Student: Before we change anything, what surface of the target does the binder cover? The target is an anti-sigma factor antagonist from Planosporangium, and the design is a small helical protein.
Target sequence: MGDALVTSQRLDDGTAIIDVRGELDVTTVNGFRALLIDTITRQQPARVVVDMGRVTFMDSTGIGALVVGYNTARDIGAEFVVRNPSPFVLRQLHITGLSDVFGLPVPANGVGGQLTAPTGRPSTSPAGNPRAAG
Starting binder: PKEFFKKLAKREAKNLSDEEAEIAADEFYPIYDFLQKNLGISEKQFEKIFDELIELFIEYKKRQ

The predicted pose of the binder on its target:
């Protein structure tokens, strides 16, 4: 039912950017996982960045593909991070406990509302005043 | 373990074909394996994590 486009781009510093857009679900996830693995194994990057800024929907199969990408990158000593997840995608990563693994903010949703109301200040958000919104 | 993950997939999307459930199960195993090895998560705890994901999906569809 979903539709997704996945492309890759290599930067001069050894970073591979994976640009995912559309819906990640059971009907699209095989293509995403295949591109992830192919990019990592063929290009041997120092760092993989999965840019999810154009992902409109993701289910648990997308989480599984990200984990496979992480493990594949780790096997070659590369960093693996996710950038620009929507609140919906980020919440899924919070629930599974994978936010920190992918280089994303750790949620305080069970204790505070970090996901719901980040201040957006350039200095570190928890500096001097913990945000507890729960 | 494949049957456990196929059951979880069908809870997430009830109208999956058997082939679609197989694809989903193949994606769930890496999540479980990772969480078990790094966080010590049991199958029971993993099922609870997926319960929360299902509730999130239901809430999401109500907003859209």
């Amino acid at each position: 039912m979903g539709d997704a486009l996945v492309t890759s781009q290599r930067l001069d510093d050894g970073t591979a950017i994976i640009d995912v857009r559309g819906e990640l679900d059971v009907t699209t996830v095989n293509g995403f996982r295949a591109l992830l693995i192919d990019t990592i194994t063929r290009q041997q990057p120092a760092r993989v960045v999965v840019d999810m800024g154009r992902v409109t929907f993701m289910d648990s199969t997308g989480i599984g593909a990200l984990v496979v990408g992480y493990n594949t990158a780790r096997d070659i000593g590369a960093e693996f991070v996710v950038r620009n997840p929507s609140p919906f995608v980020l919440r899924q990563l919070h629930i599974t406990g994978l936010s920190d693994v992918f280089g994303l903010p750790v949620p305080a949703n069970g204790v505070g509302g970090q996901l719901t109301a980040p201040t957006g200040r350039p200095s570190t958000s928890p500096a001097g005043n913990p945000r507890a919104a729960g | 373990p494949k049957e456990f993950f196929k059951k979880l997939a069908k809870r997430e999307a009830k109208n999956l074909s058997d082939e679609e459930a197989e694809i989903a199960a193949d994606e769930f195993y890496p999540i479980y394996d990772f969480l078990q090895k790094n966080l010590g998560i049991s199958e029971k705890q993993f099922e609870k994590i997926f319960d929360e994901l299902i509730e999130l999906f239901i809430e999401y569809k109500k907003r859209q």

Tutor: It covers a mostly hydrophobic patch with a polar rim. On the target, V67, V68, Y70, L98 and V101 form one greasy area, and F88, I95 and T96 form another. G64 and A65 leave room between larger side chains, while R33, D59 and R91 bring charge. The binder's helix 2 lays I31, F34 and L35 on the first area, and its helix 3 lays I49, L53 and L56 on the second. Everything here, shapes and verdicts alike, comes from structure prediction; nothing has been measured.

Student: The first variant is E12->Y/I23->V/F34->L/E52->L. How does it compare with the parent, which is still the starting design?

Tutor: It is far inferior by the score, so the parent stays. In the parent, binder E12 hydrogen-bonds to target S60 despite sitting near the like-charged D59. I23 touches V26, F34 fills in against V67, Y70, L98 and V101, and E52 lies on I95. The model can't place the variant reliably, so its new contacts are unknown. Losing the large F34 ring may hurt, but four mutations came together and none can be singled out.

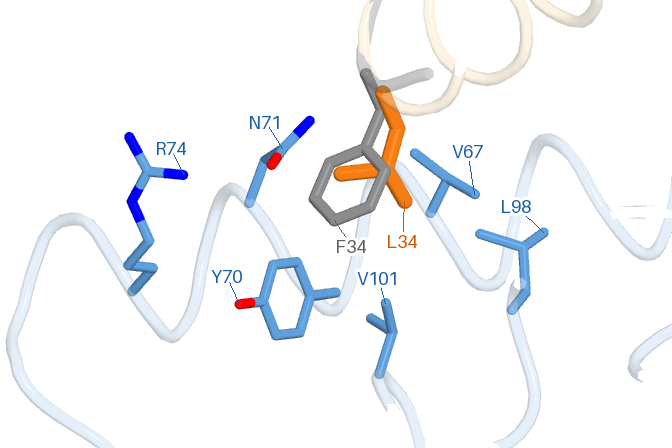
F34->L on the binder, old side chain gray and new one orange, near target residues V67, Y70, L98 and V101 in blue. These views use one predicted model apiece and draw its polar contacts as dashes; some don't hold up in repeat predictions, and the text doesn't count them.

Student: Next, two helix 3 mutations on the same parent: F50->L/F57->H.

Tutor: This one is on a par with the parent by the score, and isn't carried forward. Binder F50 rests on target S60, and L50 has no lasting contact. H57 still covers D59, F88 and Q92 as F57 did, and its side chain adds hydrogen bonds to Q92 and the backbone of M58. Meanwhile, E12 loses its side-chain bond to S60's own side chain. Histidine is both aromatic and polar, which probably lets it stand in for phenylalanine here.

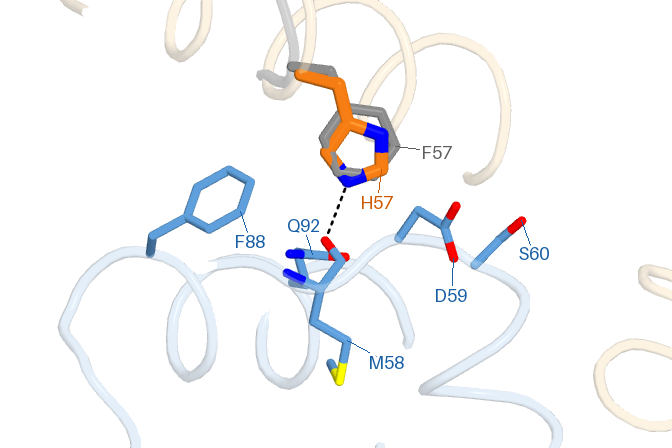
F57->H on the binder, with target residues M58, D59, S60, F88 and Q92.

Student: What about four helix 2 mutations, A24->T/F28->T/I31->T/F34->M?

Tutor: That variant is inferior by the score, and the parent is kept. A24 has little contact to lose, but F28 covers S60 and T61, I31 sits on I63 and G64, and F34 fills the V67, Y70, L98 and V101 area. No trustworthy pose shows what replaces them. A likely reason is that threonine is smaller and more polar than the phenylalanine and isoleucine it replaces, though the set can't be untangled.

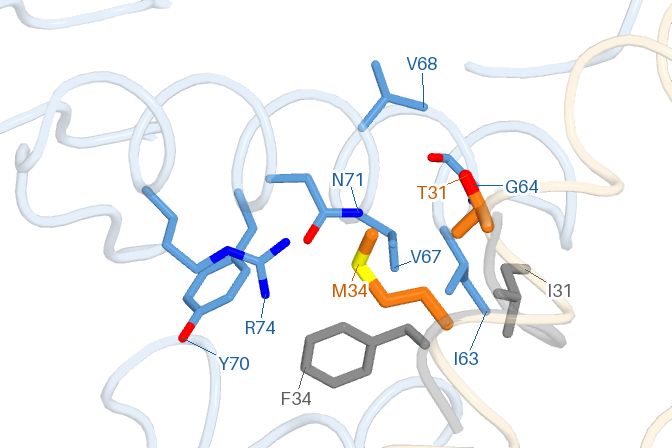
F34->M and I31->T, with the variant laid onto the earlier design's pose, near target residues I63, G64, V67, V68 and Y70.

Student: Now a single mutation in helix 3, E52->W.

Tutor: By the score it is far inferior, and here the mutation stands alone. The parent's E52 lies against target I95. Tryptophan might be expected to like a greasy neighbor, yet the model finds no dependable placement for it. Perhaps the side chain is simply too bulky, but the known contacts don't settle that.

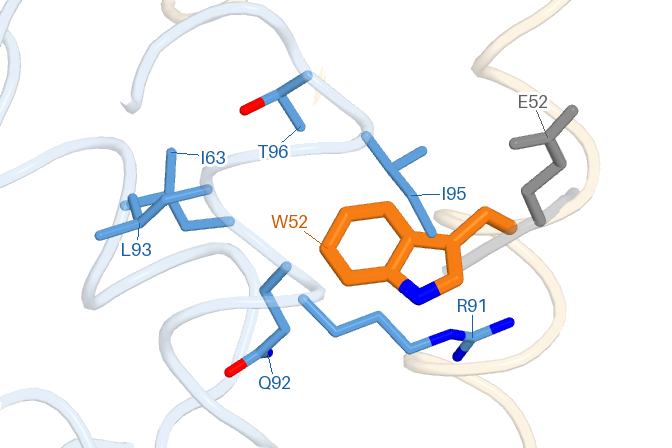
E52->W on the binder, near target residues I63, R91, Q92, I95 and T96.

Student: And I31->A/L56->I, one mutation on each of the two main helices?

Tutor: Inferior by the score, so neither is kept. I31 covers I63 and G64, while L56 spans F88, R91, Q92 and I95. The variant's own contacts can't be read with confidence. Alanine is much smaller than isoleucine, so lost packing at position 31 is a plausible cause, but the change at 56 may contribute too.

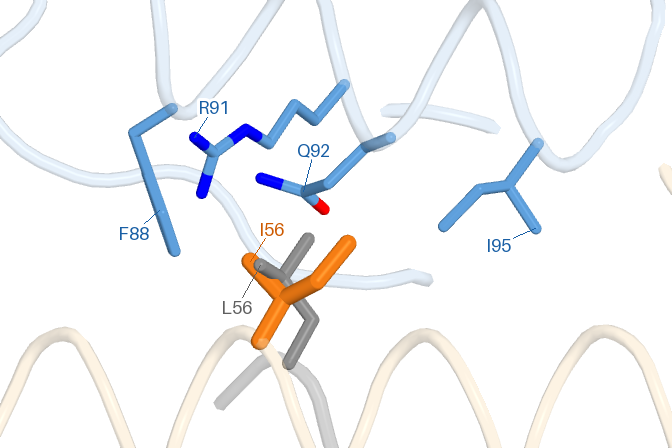
L56->I on the binder, near target residues F88, R91, Q92 and I95.

Student: Suppose F50->L is tried by itself.

Tutor: The score puts it level with the parent, which stays in place. F50 touches only S60, and L50 makes no steady contact with the target. E12 also moves out of its close approach to D59. Since S60 is small and polar, a phenylalanine there probably gains little from it, so little is lost.

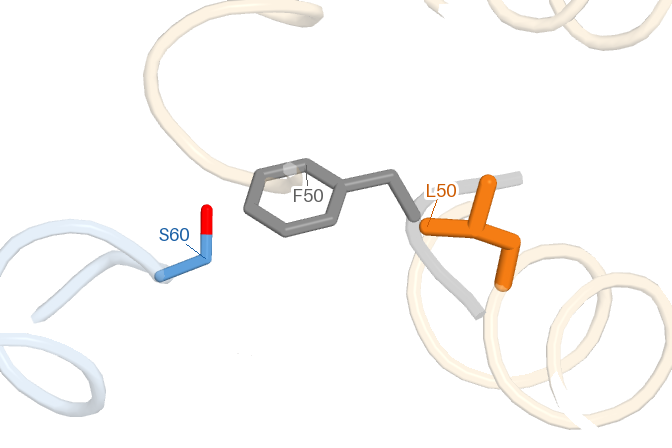
F50->L on the binder, near target residue S60.

Student: Then F34->L/I49->L/L56->S/Y60->F, still on the starting design?

Tutor: Far inferior by the score. In the parent, F34 fills the V67 and Y70 area, I49 rests on I95 and T96, and L56 covers F88 through I95. Y60 packs on F57 and F88 of the target, and its side chain hydrogen-bonds to the backbone of T56. Phenylalanine can't make that bond, and serine is small and polar where leucine was greasy. Either loss might matter; with no reliable pose, the blame can't be divided.

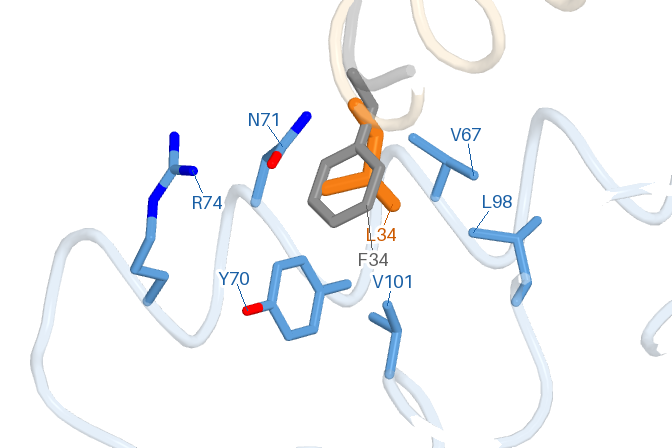
F34->L on the binder, near target residues V67, Y70, N71, L98 and V101.

Student: At the start of helix 2, what does E20->S do?

Tutor: It matches the parent by the score, with no real gain or loss, and the parent is retained. E20 touches only target V26, and S20 has no lasting contact. A charged side chain probably earns little from a hydrophobic valine, which would make it easy to give up.

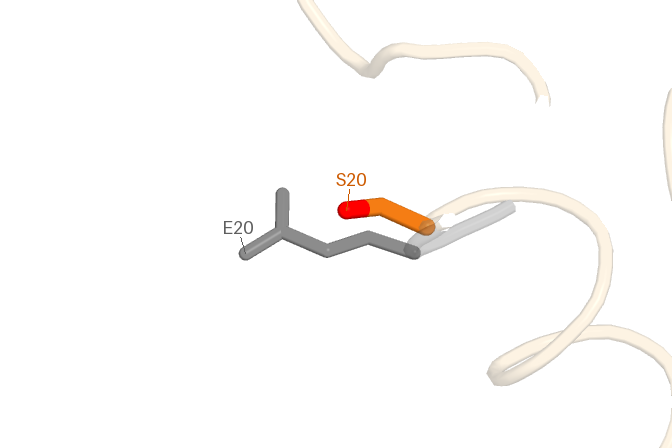
E20->S, with the old binder laid onto the new pose; no target residue is close enough to be drawn.

Student: How about F34->Q/L53->W?

Tutor: That pair is far inferior by the score. F34 lies among V67, Y70, L98 and V101, and L53 among Q92, I95 and T96. Neither replacement has a placement worth trusting. Glutamine is polar, which likely suits that greasy area badly, but the larger tryptophan at 53 could be just as much at fault.

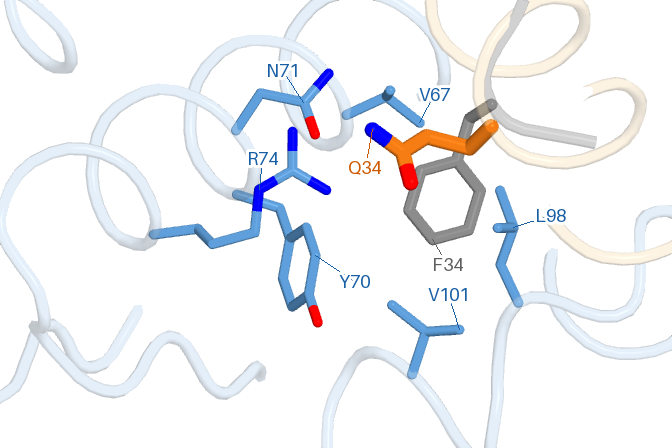
F34->Q, with the variant laid onto the earlier design's pose, near target residues V67, Y70, L98 and V101.

Student: Position 52 again, this time E52->F alone.

Tutor: Again far inferior by the score, and the parent keeps E52. The glutamate's contact is with I95, and the phenylalanine has no clear pose. Like tryptophan, it swaps a charged side chain for a bulky aromatic one, which this spot seems not to accept. The contacts don't show why.

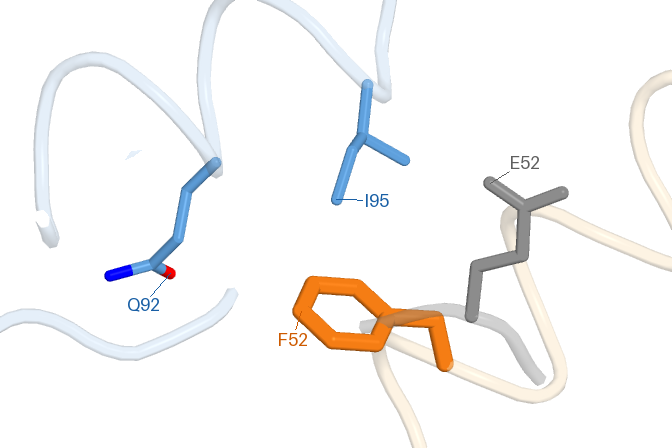
E52->F on the binder, near target residues Q92 and I95.

Student: What happens with E12->K/E20->F?

Tutor: The variant equals the parent by the score, so the starting design remains the parent. The whole binder shifts on the target. K12 and F20 make no steady contacts, and E12's bonds to S60 disappear, as does the salt bridge between E27 and R33. In return, I31 reaches S60, F34 reaches N71, and the binder's F57 meets the target's F57. The gains and losses may offset each other.

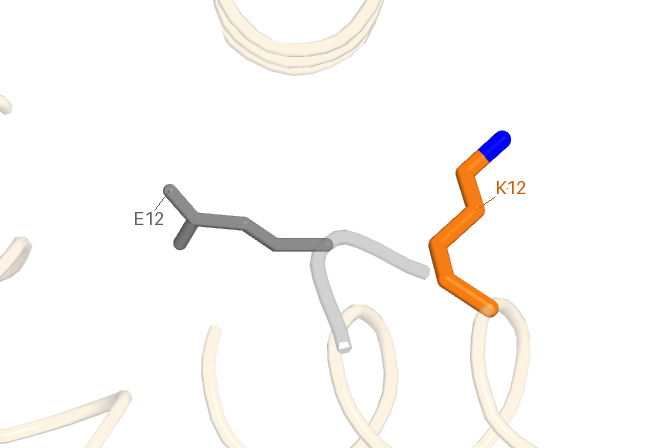
E12->K, with the old binder laid onto the new pose; no target residue is close enough to be drawn.

Student: Now one mutation in the middle of helix 2, E27->H.

Tutor: It is far superior by the score and becomes the new parent. E27 packs on V29, R33 and T61, pairs its charge with R33, and hydrogen-bonds to the backbone of A65. H27 gives up both polar links but keeps the packing and extends it to G64 and A65. The likely reason is that an aromatic ring suits the space beside those two small residues. Because the mutation is alone, the predicted gain belongs to it.

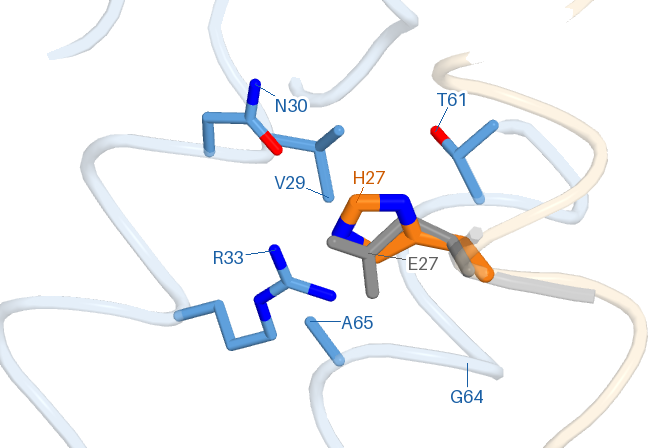
E27->H on the binder, near target residues V29, R33, T61, G64 and A65.

Student: On that H27 parent, try E20->Q/L39->F/I54->A/F57->I.

Tutor: Superior by the score, and all four are carried forward. Q20 still touches V26, and position 54 has no steady target contact before or after. L39 hardly meets T96 and G97, whereas F39 packs on L115 and T116. I57 keeps D59, F88 and Q92 and adds the target's F57. L35 and I41 also reach L115, and E52 forms a salt bridge with R91. The larger ring at 39 may help by covering new surface, but the gain belongs to the group.

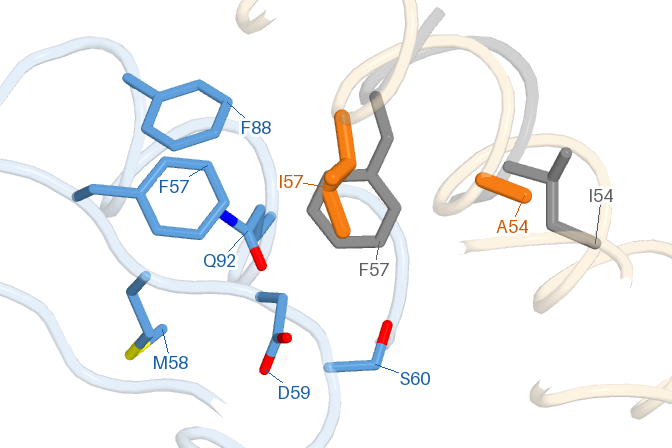
F57->I and I54->A on the binder, near target residues F57, D59, F88 and Q92.

Student: With those in the parent, what does F50->Y/L56->D do?

Tutor: It is far inferior by the score, and the parent is unchanged. Y50 only grazes S60. D56 gains a salt bridge with R91 and still touches I95, but loses F88 and Q92, while L35 loses L98. A short, charged side chain is probably a poor substitute for leucine beside F88, even with an arginine to pair with. Y50 may share the blame.

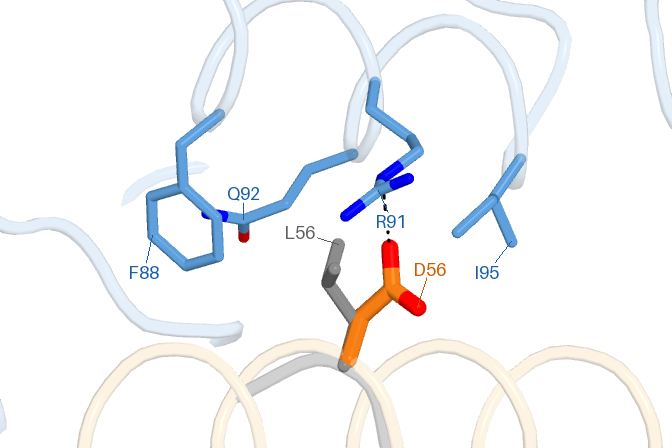
L56->D on the binder, near target residues F88, R91, Q92 and I95.

Student: And F28->Y/F50->M?

Tutor: Superior by the score, so both join the parent. The contacts don't explain it: Y28 keeps S60 but loses T61, and M50 only brushes S60 where F50 packed on it. The pair must share the credit.

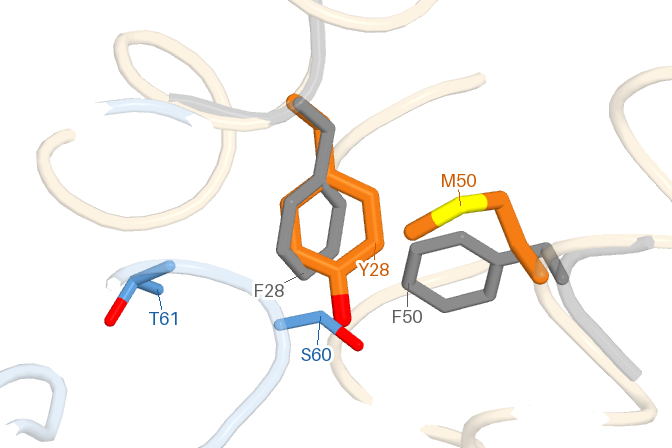
F28->Y and F50->M on the binder, near target residues S60 and T61.

Student: Last, D26->S/H27->E/Y32->F/M50->F, which puts back two of the original residues.

Tutor: Far inferior by the score. E27 regains its salt bridge with R33 and its bond to the backbone of A65, but loses the packing on G64 and A65. S26 no longer makes the backbone hydrogen bond to R33 that D26 made. F50 packs on S60 again, and position 32 has no steady contact either way. Losing H27 is a likely cause, given its effect alone, though three other mutations came with it.

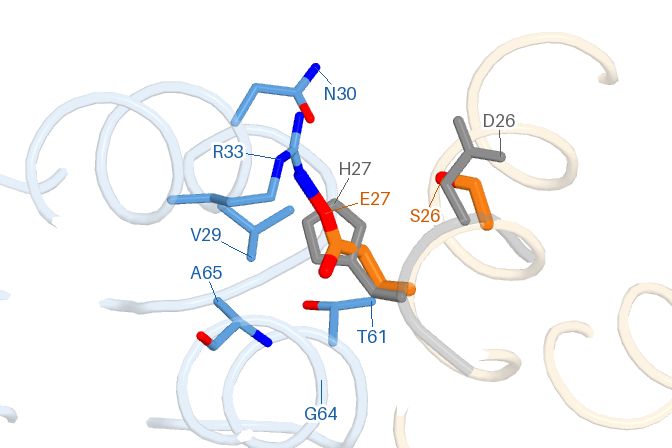
H27->E and D26->S on the binder, near target residues V29, R33, T61, G64 and A65.

Student: So which design finishes best?

Tutor: The parent from before that last variant, carrying E20->Q, E27->H, F28->Y, L39->F, F50->M, I54->A and F57->I. It is far superior to the starting design by the score.
Final binder: PKEFFKKLAKREAKNLSDEQAEIAADHYYPIYDFLQKNFGISEKQFEKIMDELAELIIEYKKRQ

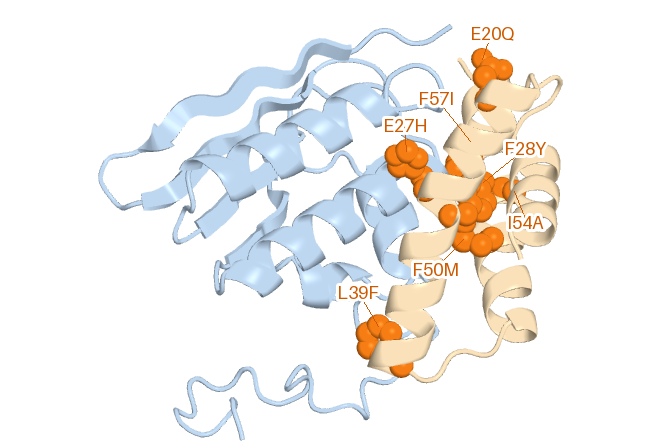
The whole final complex, target pale blue and binder pale orange, with the side chains that differ from the start as orange spheres.

Student: What does this target want from a binder?

Tutor: The predictions favor histidine at 27, packed beside G64 and A65; this is the clearest lesson, since the mutation was tried alone. They also favor keeping glutamate at 52, where tryptophan and phenylalanine each fail singly.

Large hydrophobic side chains look right at 31, 34 and 56, facing I63 and G64, the V67 to V101 area, and F88 to I95. Every replacement tried there sits in a losing variant, but always with company, so the cost of each is uncertain. Phenylalanine at 39, reaching L115 and T116, and isoleucine at 57 arrived in a winning group, so they are promising rather than proven.

Positions 20 and 50 look forgiving: serine at 20 and leucine at 50 each change nothing alone. What to avoid is trading greasy contacts for polar or charged ones, even when a new salt bridge appears, and assuming that a bigger aromatic always helps.